# Nanobody variants against a Txe/YoeB toxin

A phenylalanine on a strand, with a tyrosine, aliphatic side chains and glutamates on the neighbouring helices, marks the surface considered here. It belongs to the target, a Txe/YoeB family addiction module toxin from Porphyromonas. The binder is a nanobody (VHH).

Target sequence: MFQILFSQRAESDYDFITKNWSQASVRKVIKLLTEIEQDPRVGTGKPEQLKHYKDKEIWSRRIDKKNRLIYSIDNDEVLVILISMIGHYADK

Starting nanobody: QVQLQESGGGLVQAGGSLRLSCTTSGFNVRGRVMSWFRQAPGEEREFVGAIFWVIGLTDYADSVKGRFTISRDNAKNTFYLQMNSLKTEDTAVYYCAAGKFNLRRYRQRELYDYWGQGTQVTVSS

Modelled complex:
């Protein structure tokens, strides 16, 4: 079971989402966080490792057509850092 | 140094209302699940309710659901327990607590690493 930490960007994105998006979108984000806590590499939202980050294991999950939950996994600390939720990270 | 301080306890008649406050300092509350627990004499400390600070998600023990409400004030690093329709069985020492973010274990007192001193709530018939 992984501990989840929010970056400042992820915290700001989540706050924007709760104020401006549908309740269905908020529930999707919470569902993704629940899945990531249990197993950060398996779940809904088409989990995908972003391959061009040399020093970090970084993953993406779909929130909706335009937006992705981006997060890093630290296996040694059993930790996930949420990086962002708004926008779509392109591959480097 | 980490501090949690409860306030607002007291004596109230059954059917009445009370609002508890928990003021926090010395840690980043935003990365936490924050909870209320209570303990009656001779009983184990039991879960009352929780709020995940950043995501705003709340949950409550079945015995208080519909009567108790948790809220937070980001500007004051304070969260509250609004207790309505109080019953004599709600009599207990109420504790606020801070735990690591965990969506599956937040009801378990063992998740919580920081605790307040407690405030007495007494509900008379």
């Amino acid at each position: 079971m992984f501990q989840i930490l929010f970056s400042q960007r992820a915290e700001s994105d989540y706050d924007f989402i709760t104020k401006n998006w549908s309740q269905a979108s908020v529930r999707k984000v919470i569902k993704l966080l629940t899945e990531i806590e249990q197993d950060p590499r398996v779940g809904t939202g088409k989990p995908e490792q972003l391959k061009h980050y040399k020093d970090k294991e970084i993953w993406s999950r779909r929130i909706d057509k335009k937006n992705r939950l981006i997060y890093s996994i630290d296996n040694d600390e059993v930790l996930v850092i949420l990086i962002s939720m708004i926008g779509h990270y392109a591959d480097k | 140094q980490v501090q949690l301080q409860e306030s607002g306890g007291g004596l109230v008649q059954a059917g009445g209302s009370l609002r508890l406050s928990c003021t926090t300092s010395g840690f980043n509350v935003r990365g936490r699940v924050m909870s209320w627990f209570r303990q009656a004499p001779g009983e184990e400390r039991e879960f009352v309710g929780a709020i995940f600070w950043v995501i705003g998600l709340t949950d409550y023990a079945d015995s208080v659901k519909g009567r108790f409400t948790i809220s937070r004030d980001n500007a004051k690093n304070t969260f509250y327990l609004q207790m309505n329709s109080l019953k004599t069985e709600d009599t207990a020492v109420y504790y606020c607590a801070a735990g690591k973010f965990n969506l599956r274990r937040y009801r378990q007192r063992e998740l919580y690493d920081y605790w307040g001193q407690g405030t007495q709530v007494t509900v008379s018939s």

All structures here are computed, not measured, and so is every verdict on whether a swap strengthens, weakens or maintains binding. Each variant is made from the template, meaning the best design so far, and compared with it. Residues are numbered sequentially along each chain, not by an antibody scheme.

## 1. L103→P

The binder's L103 lies in CDR3. The starting design has no reliable docking position, so its contacts are unknown. Quick check on L103→P: gain, loss or wash?

Prediction: Loss. The variant cannot be placed reliably either. Proline restricts the backbone and removes an amide hydrogen, which may not suit this loop.

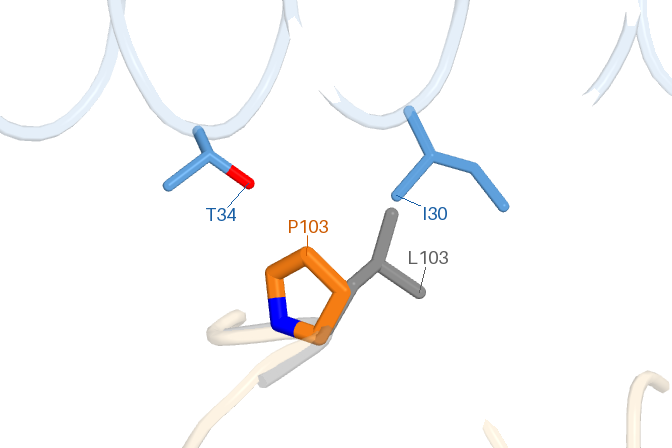
L103→P near target I30 and T34, with the old side chain gray, the new one orange and target residues blue. These views use one predicted model apiece and draw its polar contacts as dashes; the text goes by what most predictions agree on, which may be fewer bonds.

## 2. R104→A

The binder's R104, also in CDR3, has no assignable partners. If R104→A were the only difference from the template, would binding remain the same?

Prediction: Yes, about the same, and the template stays. Docking is still uncertain, but the result suggests that the long, charged side chain adds little in this background.

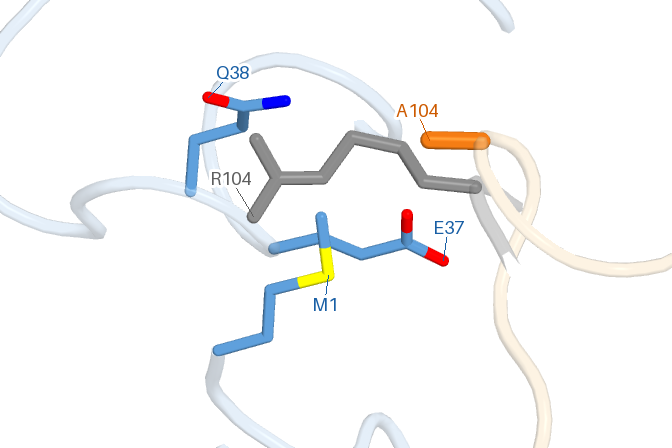
R104→A with target M1, E37 and Q38.

## 3. R104→N

A short, neutral amide now replaces the same arginine. Could you say whether R104→N tends to improve or spoil binding?

Prediction: It tends to spoil it. Without a trustworthy model of the complex, no contacts explain why asparagine costs something when alanine does not.

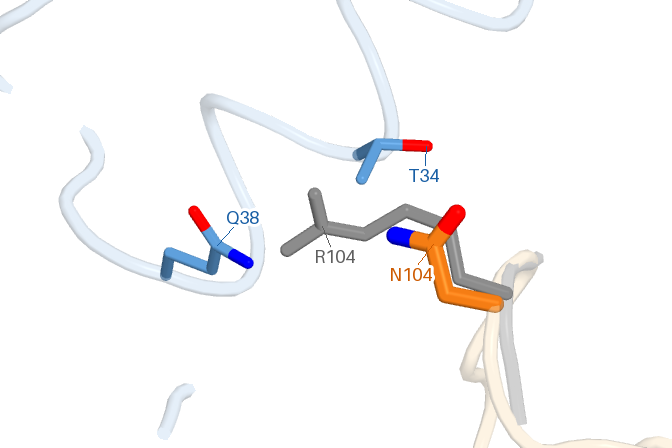
R104→N with target T34 and Q38.

## 4. F101→K

The binder's F101 is a CDR3 aromatic whose partners are unresolved. Would you expect F101→K to loosen the hold on the target?

Prediction: Yes, it loosens. Placement remains unclear, although trading a ring for a flexible, charged chain plausibly removes useful nonpolar surface.

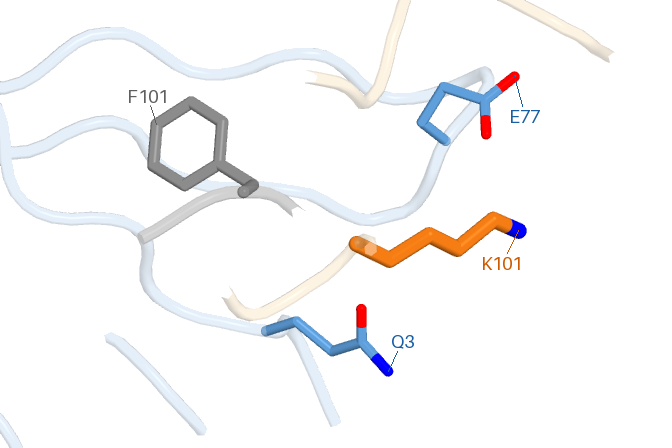
F101→K with target Q3 and E77.

## 5. R104→H

A compact, mostly neutral ring replaces the binder's R104, which still has no defined contacts. Is binding worse or better with R104→H?

Prediction: Worse. Neither design settles convincingly on the target, so the cause is unknown.

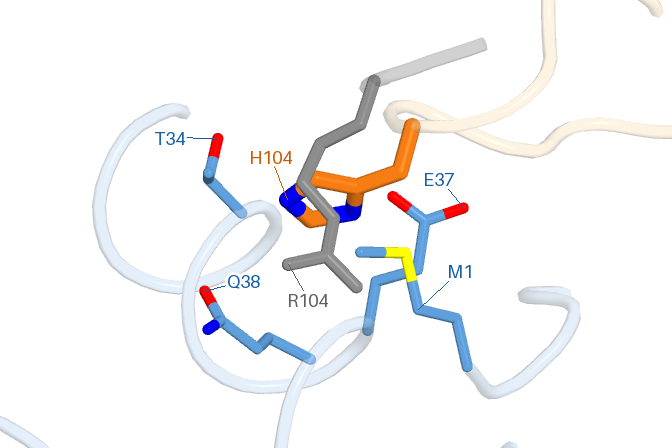
R104→H with target M1, T34, E37 and Q38.

## 6. L103→Y

The binder's L103, its contacts undetermined, becomes a larger aromatic with a hydroxyl group. Is L103→Y a gain, a loss or a wash?

Prediction: A loss, so the starting design remains the template. The extra bulk may be unwelcome, but there is no dependable structure to check this against.

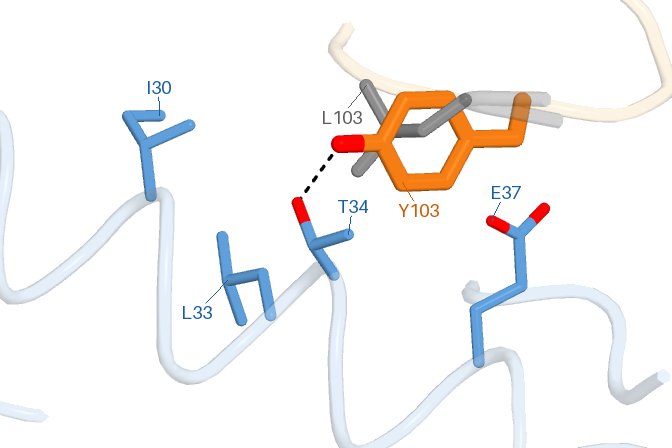
L103→Y with target I30, L33, T34 and E37.

## 7. I55→L

In the binder's CDR2, I55 has no established partners. If moving one methyl branch, as I55→L does, were the only change, would binding stay the same?

Prediction: No, it would increase, and this variant becomes the template. The nanobody now has a well-defined position. Its L55 nestles against target F6, Y14, I30 and L33, and its backbone hydrogen-bonds to Y14. The two isomers are similarly hydrophobic, so shape is the likely reason: leucine branches farther from the backbone and may fit this patch better.

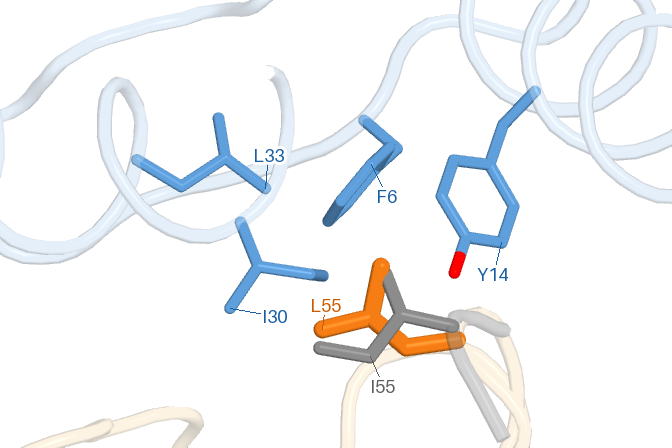
I55→L with target F6, Y14, I30 and L33.

## 8. L103→N

In the new template, the binder's L103 rests on target L33 and T34, and its backbone hydrogen-bonds to E37. Should L103→N loosen the binder's hold?

Prediction: Yes, greatly. The complex loses its defined arrangement. Asparagine is close to leucine in size, but its polar amide is probably a poor partner for the nonpolar parts of this helix.

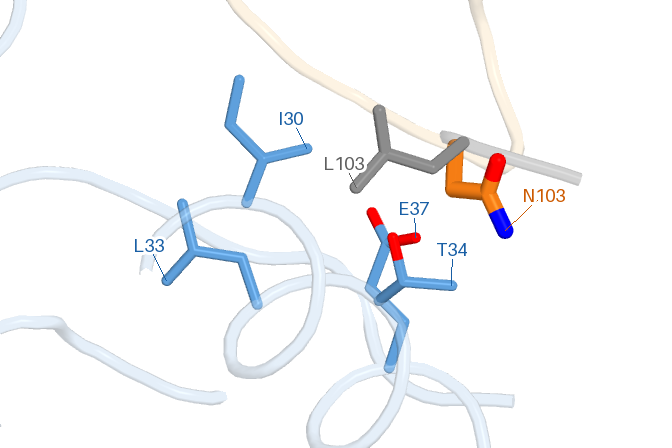
L103→N with target I30, L33, T34 and E37.

## 9. R104→Y

The binder's R104 lies against target Q38 and hydrogen-bonds to it, while its backbone bonds to E37. Does R104→Y tend to improve or spoil binding?

Prediction: It spoils it badly, and docking becomes unreliable. A long, rigid aromatic may be unable to follow arginine's flexible path along the helix.

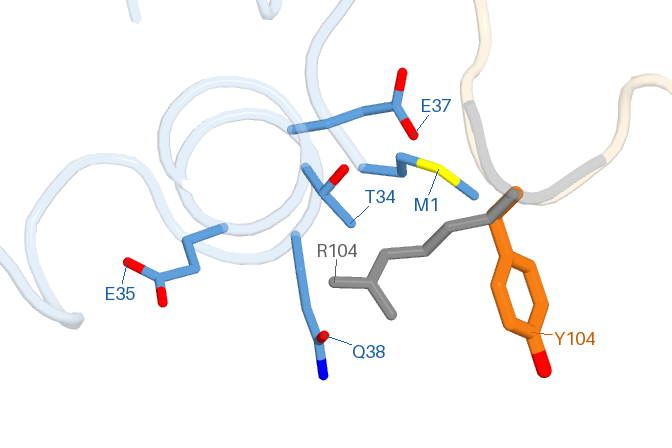
R104→Y with target M1, T34, E35, E37 and Q38.

## 10. V54→L

The binder's V54, in CDR2, touches target F6 and E11. Is binding worse or better with the extra carbon of V54→L?

Prediction: Worse. Leucine keeps both partners, and the binder's R30 gains a salt bridge to target D15, but the binder's L55 loses contact with target I30. The larger side chain may nudge its neighbour out of the best position.

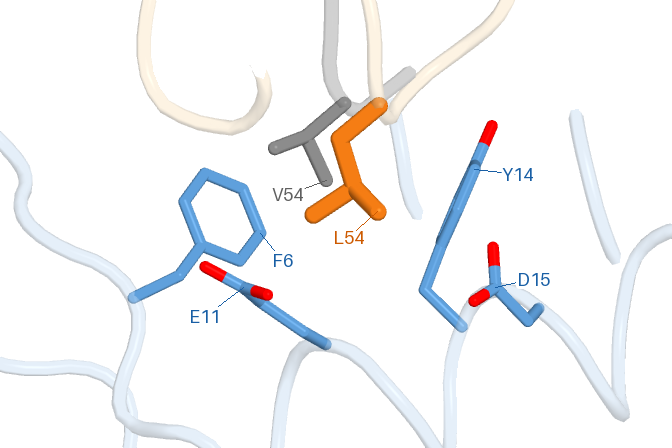
V54→L with target F6, E11, Y14 and D15.

## 11. R30→F

In CDR1, the binder's R30 forms a salt bridge with target E11. Quick check on R30→F: gain, loss or wash?

Prediction: A large loss, leaving no credible placement. Phenylalanine cannot pair with a carboxylate, which suggests that the charge pair helps orient the nanobody.

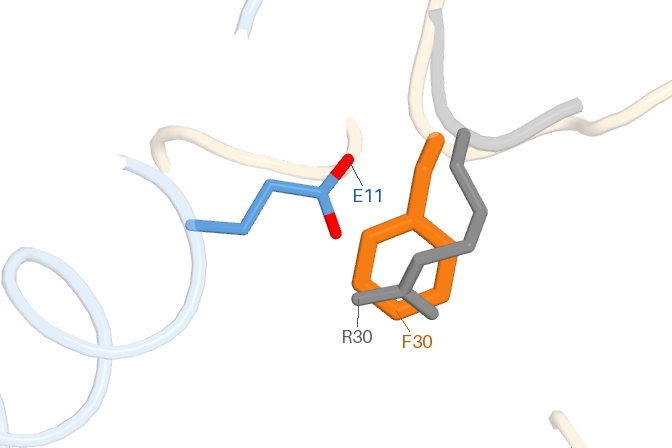
R30→F with target E11.

## 12. R104→N

This swap returns in the template carrying L55, where the binder's R104 engages target Q38 and, through its backbone, E37. With R104→N as the only difference, would binding remain the same?

Prediction: No, it would fall sharply. The variant has no settled position on the target. Asparagine may be too short to replace the packing that arginine supplies.

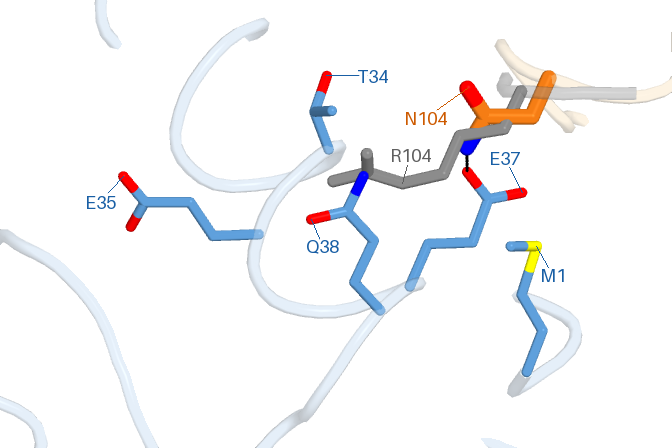
R104→N with target M1, T34, E35, E37 and Q38.

## 13. N102→W

The binder's N102, in CDR3, only grazes target M1 and E37. Can you tell whether N102→W tends to improve or spoil binding?

Prediction: It spoils it severely, and the interface can no longer be modelled with confidence. There is probably too little room for an indole. Light contact need not mean that a cavity is available.

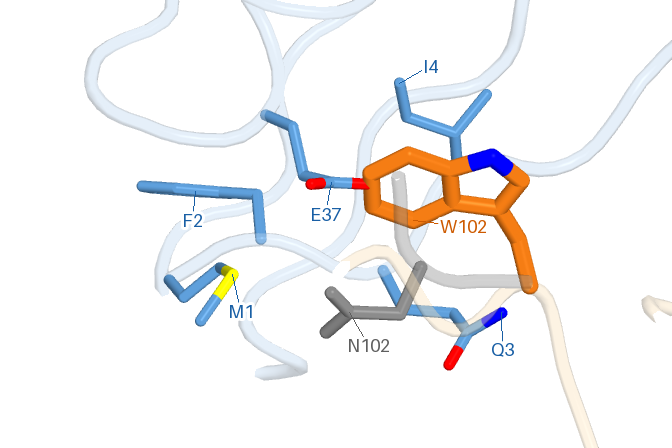
N102→W with target M1, F2, Q3, I4 and E37.

## 14. G31→Q

The binder's G31, in CDR1, makes no lasting contact with the target. Would you expect G31→Q to loosen the hold?

Prediction: No, it tightens it, and the swap joins the template. Q31 lies against target L5 and hydrogen-bonds to the backbone of F6. Glutamine seems to span a gap that glycine leaves open, reaching an available backbone group on the strand.

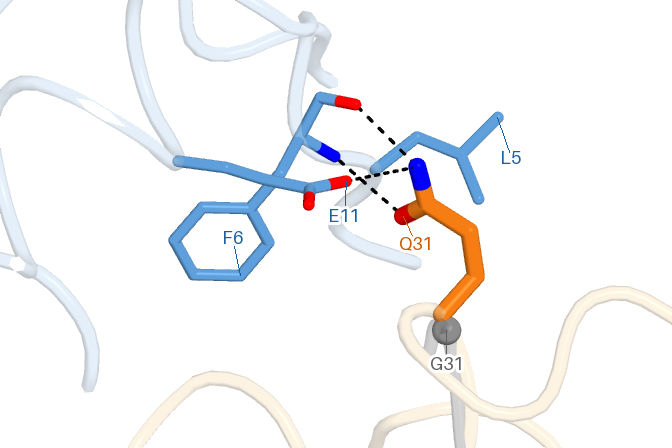
G31→Q with target L5, F6 and E11.

## 15. N102→S

A small hydroxyl side chain replaces the binder's N102, which just brushes target M1 and E37. Is binding worse or better with N102→S?

Prediction: Better, and the swap is carried forward. S102 hydrogen-bonds to target E37, and the binder's R104 now also leans on that glutamate. Together with the tryptophan result, this suggests a tight space that suits a small hydrogen-bond donor.

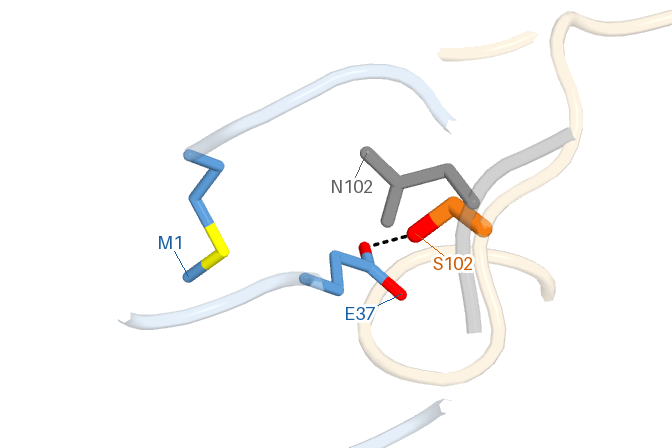
N102→S with target M1 and E37.

## 16. L55→W

In this template, the binder's L55 sits against target F6, Y14 and I30, with its backbone bonded to Y14. What does L55→W bring: gain, loss or wash?

Prediction: A large loss. Tryptophan touches target Y14, T18 and I30 but gives up F6 and the hydrogen bond. The binder's V54 shifts from target F6 and E11 to Y14, and its Q31 stops packing against target L5. The large ring apparently pushes the loops away from the strand.

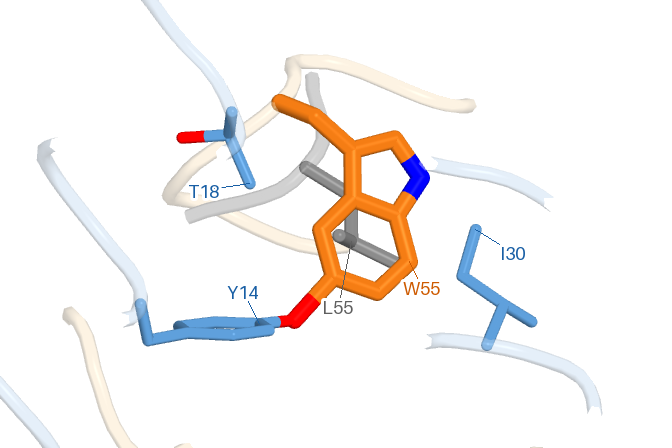
L55→W with target Y14, T18 and I30.

## 17. F101→H

The binder's F101 covers target I4 and F6. If F101→H were the sole change to the template, would binding remain the same?

Prediction: Yes, roughly, and the template keeps phenylalanine. Histidine meets the same residues. Given the earlier setback with lysine, a flat ring may matter more here than strong hydrophobicity.

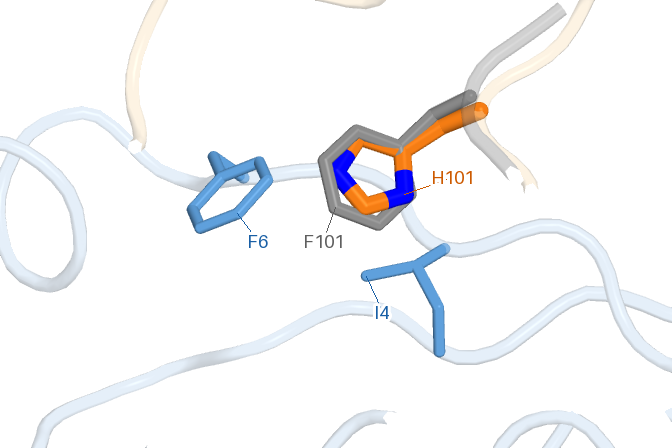
F101→H with target I4 and F6.

## 18. R104→H

The binder's R104 now contacts target M1, E37 and Q38, with a hydrogen bond to Q38. In this setting, does R104→H tend to improve or spoil binding?

Prediction: It tends to improve it, and this variant becomes the template. H104 leaves Q38, fits against target M1, T34 and E37, and hydrogen-bonds to the backbone of T34. The same swap ranks worse in the starting design, so histidine probably helps only once the loop is suitably positioned. No variant isolates which intervening swap makes the difference.

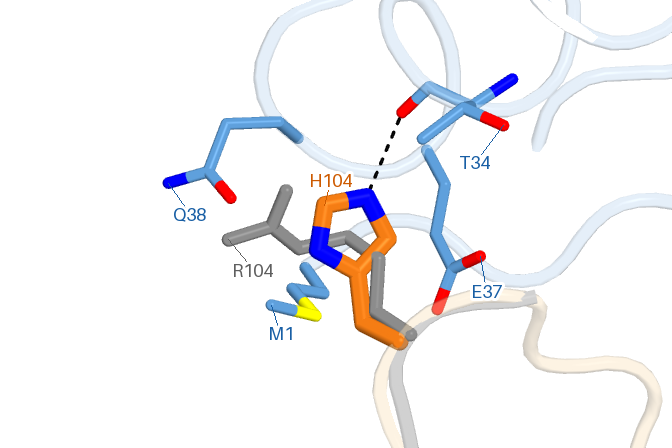
R104→H with target M1, T34, E37 and Q38.

## 19. V54→F

The binder's V54 still rests on target F6 and E11. Would you expect V54→F to loosen the hold?

Prediction: Yes, it loosens, so valine stays. Phenylalanine keeps both contacts and adds target Y14. The binder's Q31 gains a hydrogen bond to target E11 but loses its packing on L5. As with leucine here, added bulk seems to disturb another residue's fit.

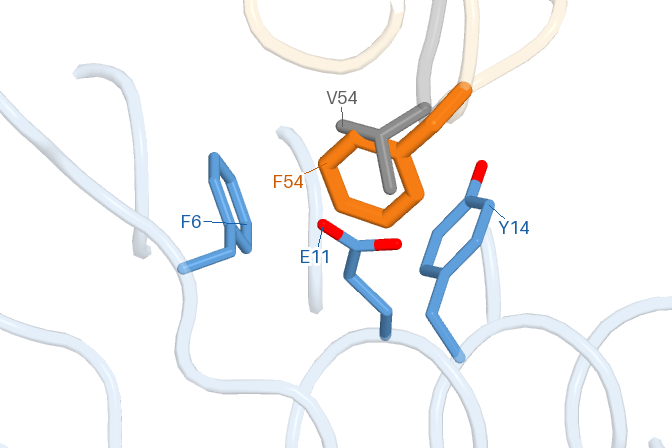
V54→F with target F6, E11 and Y14.

## The resulting design

The best design overall carries I55→L, G31→Q, N102→S and R104→H. It is predicted to bind far better than the start, and its interface is modelled with confidence.

Final nanobody: QVQLQESGGGLVQAGGSLRLSCTTSGFNVRQRVMSWFRQAPGEEREFVGAIFWVLGLTDYADSVKGRFTISRDNAKNTFYLQMNSLKTEDTAVYYCAAGKFSLHRYRQRELYDYWGQGTQVTVSS

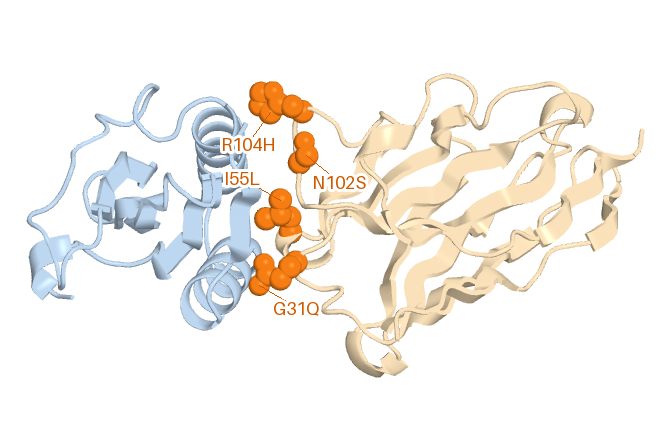
The whole final complex, with the target pale blue, the binder pale orange and side chains that differ from the start as orange spheres.

## What this target wants from a binder

The predictions favor closely fitted nonpolar side chains around target F6. Leucine at binder position 55 reaches F6, Y14, I30 and L33, flanked by a small valine at 54. A ring at binder position 101, phenylalanine or histidine, covers target I4 and F6, while leucine at 103 covers target L33 and T34. The binder's L57 and R105 touch target I30 and M1 respectively, but neither is tested.

Around this core, the predictions favor specific polar partners. Arginine at binder position 30 pairs with target E11, and glutamine at 31 bonds to the backbone of target F6. Serine at 102 bonds to target E37. With the rest in place, histidine at 104 reaches the backbone of target T34.

The predictions disfavor extra bulk at binder positions 54, 55 and 102, even where it adds new contacts. They also argue against isoleucine at 55, phenylalanine at 30, lysine at 101, proline, tyrosine or asparagine at 103, and asparagine or tyrosine at 104. As histidine at 104 shows, a swap that ranks poorly before the binder has a defined position can be worth testing again afterwards.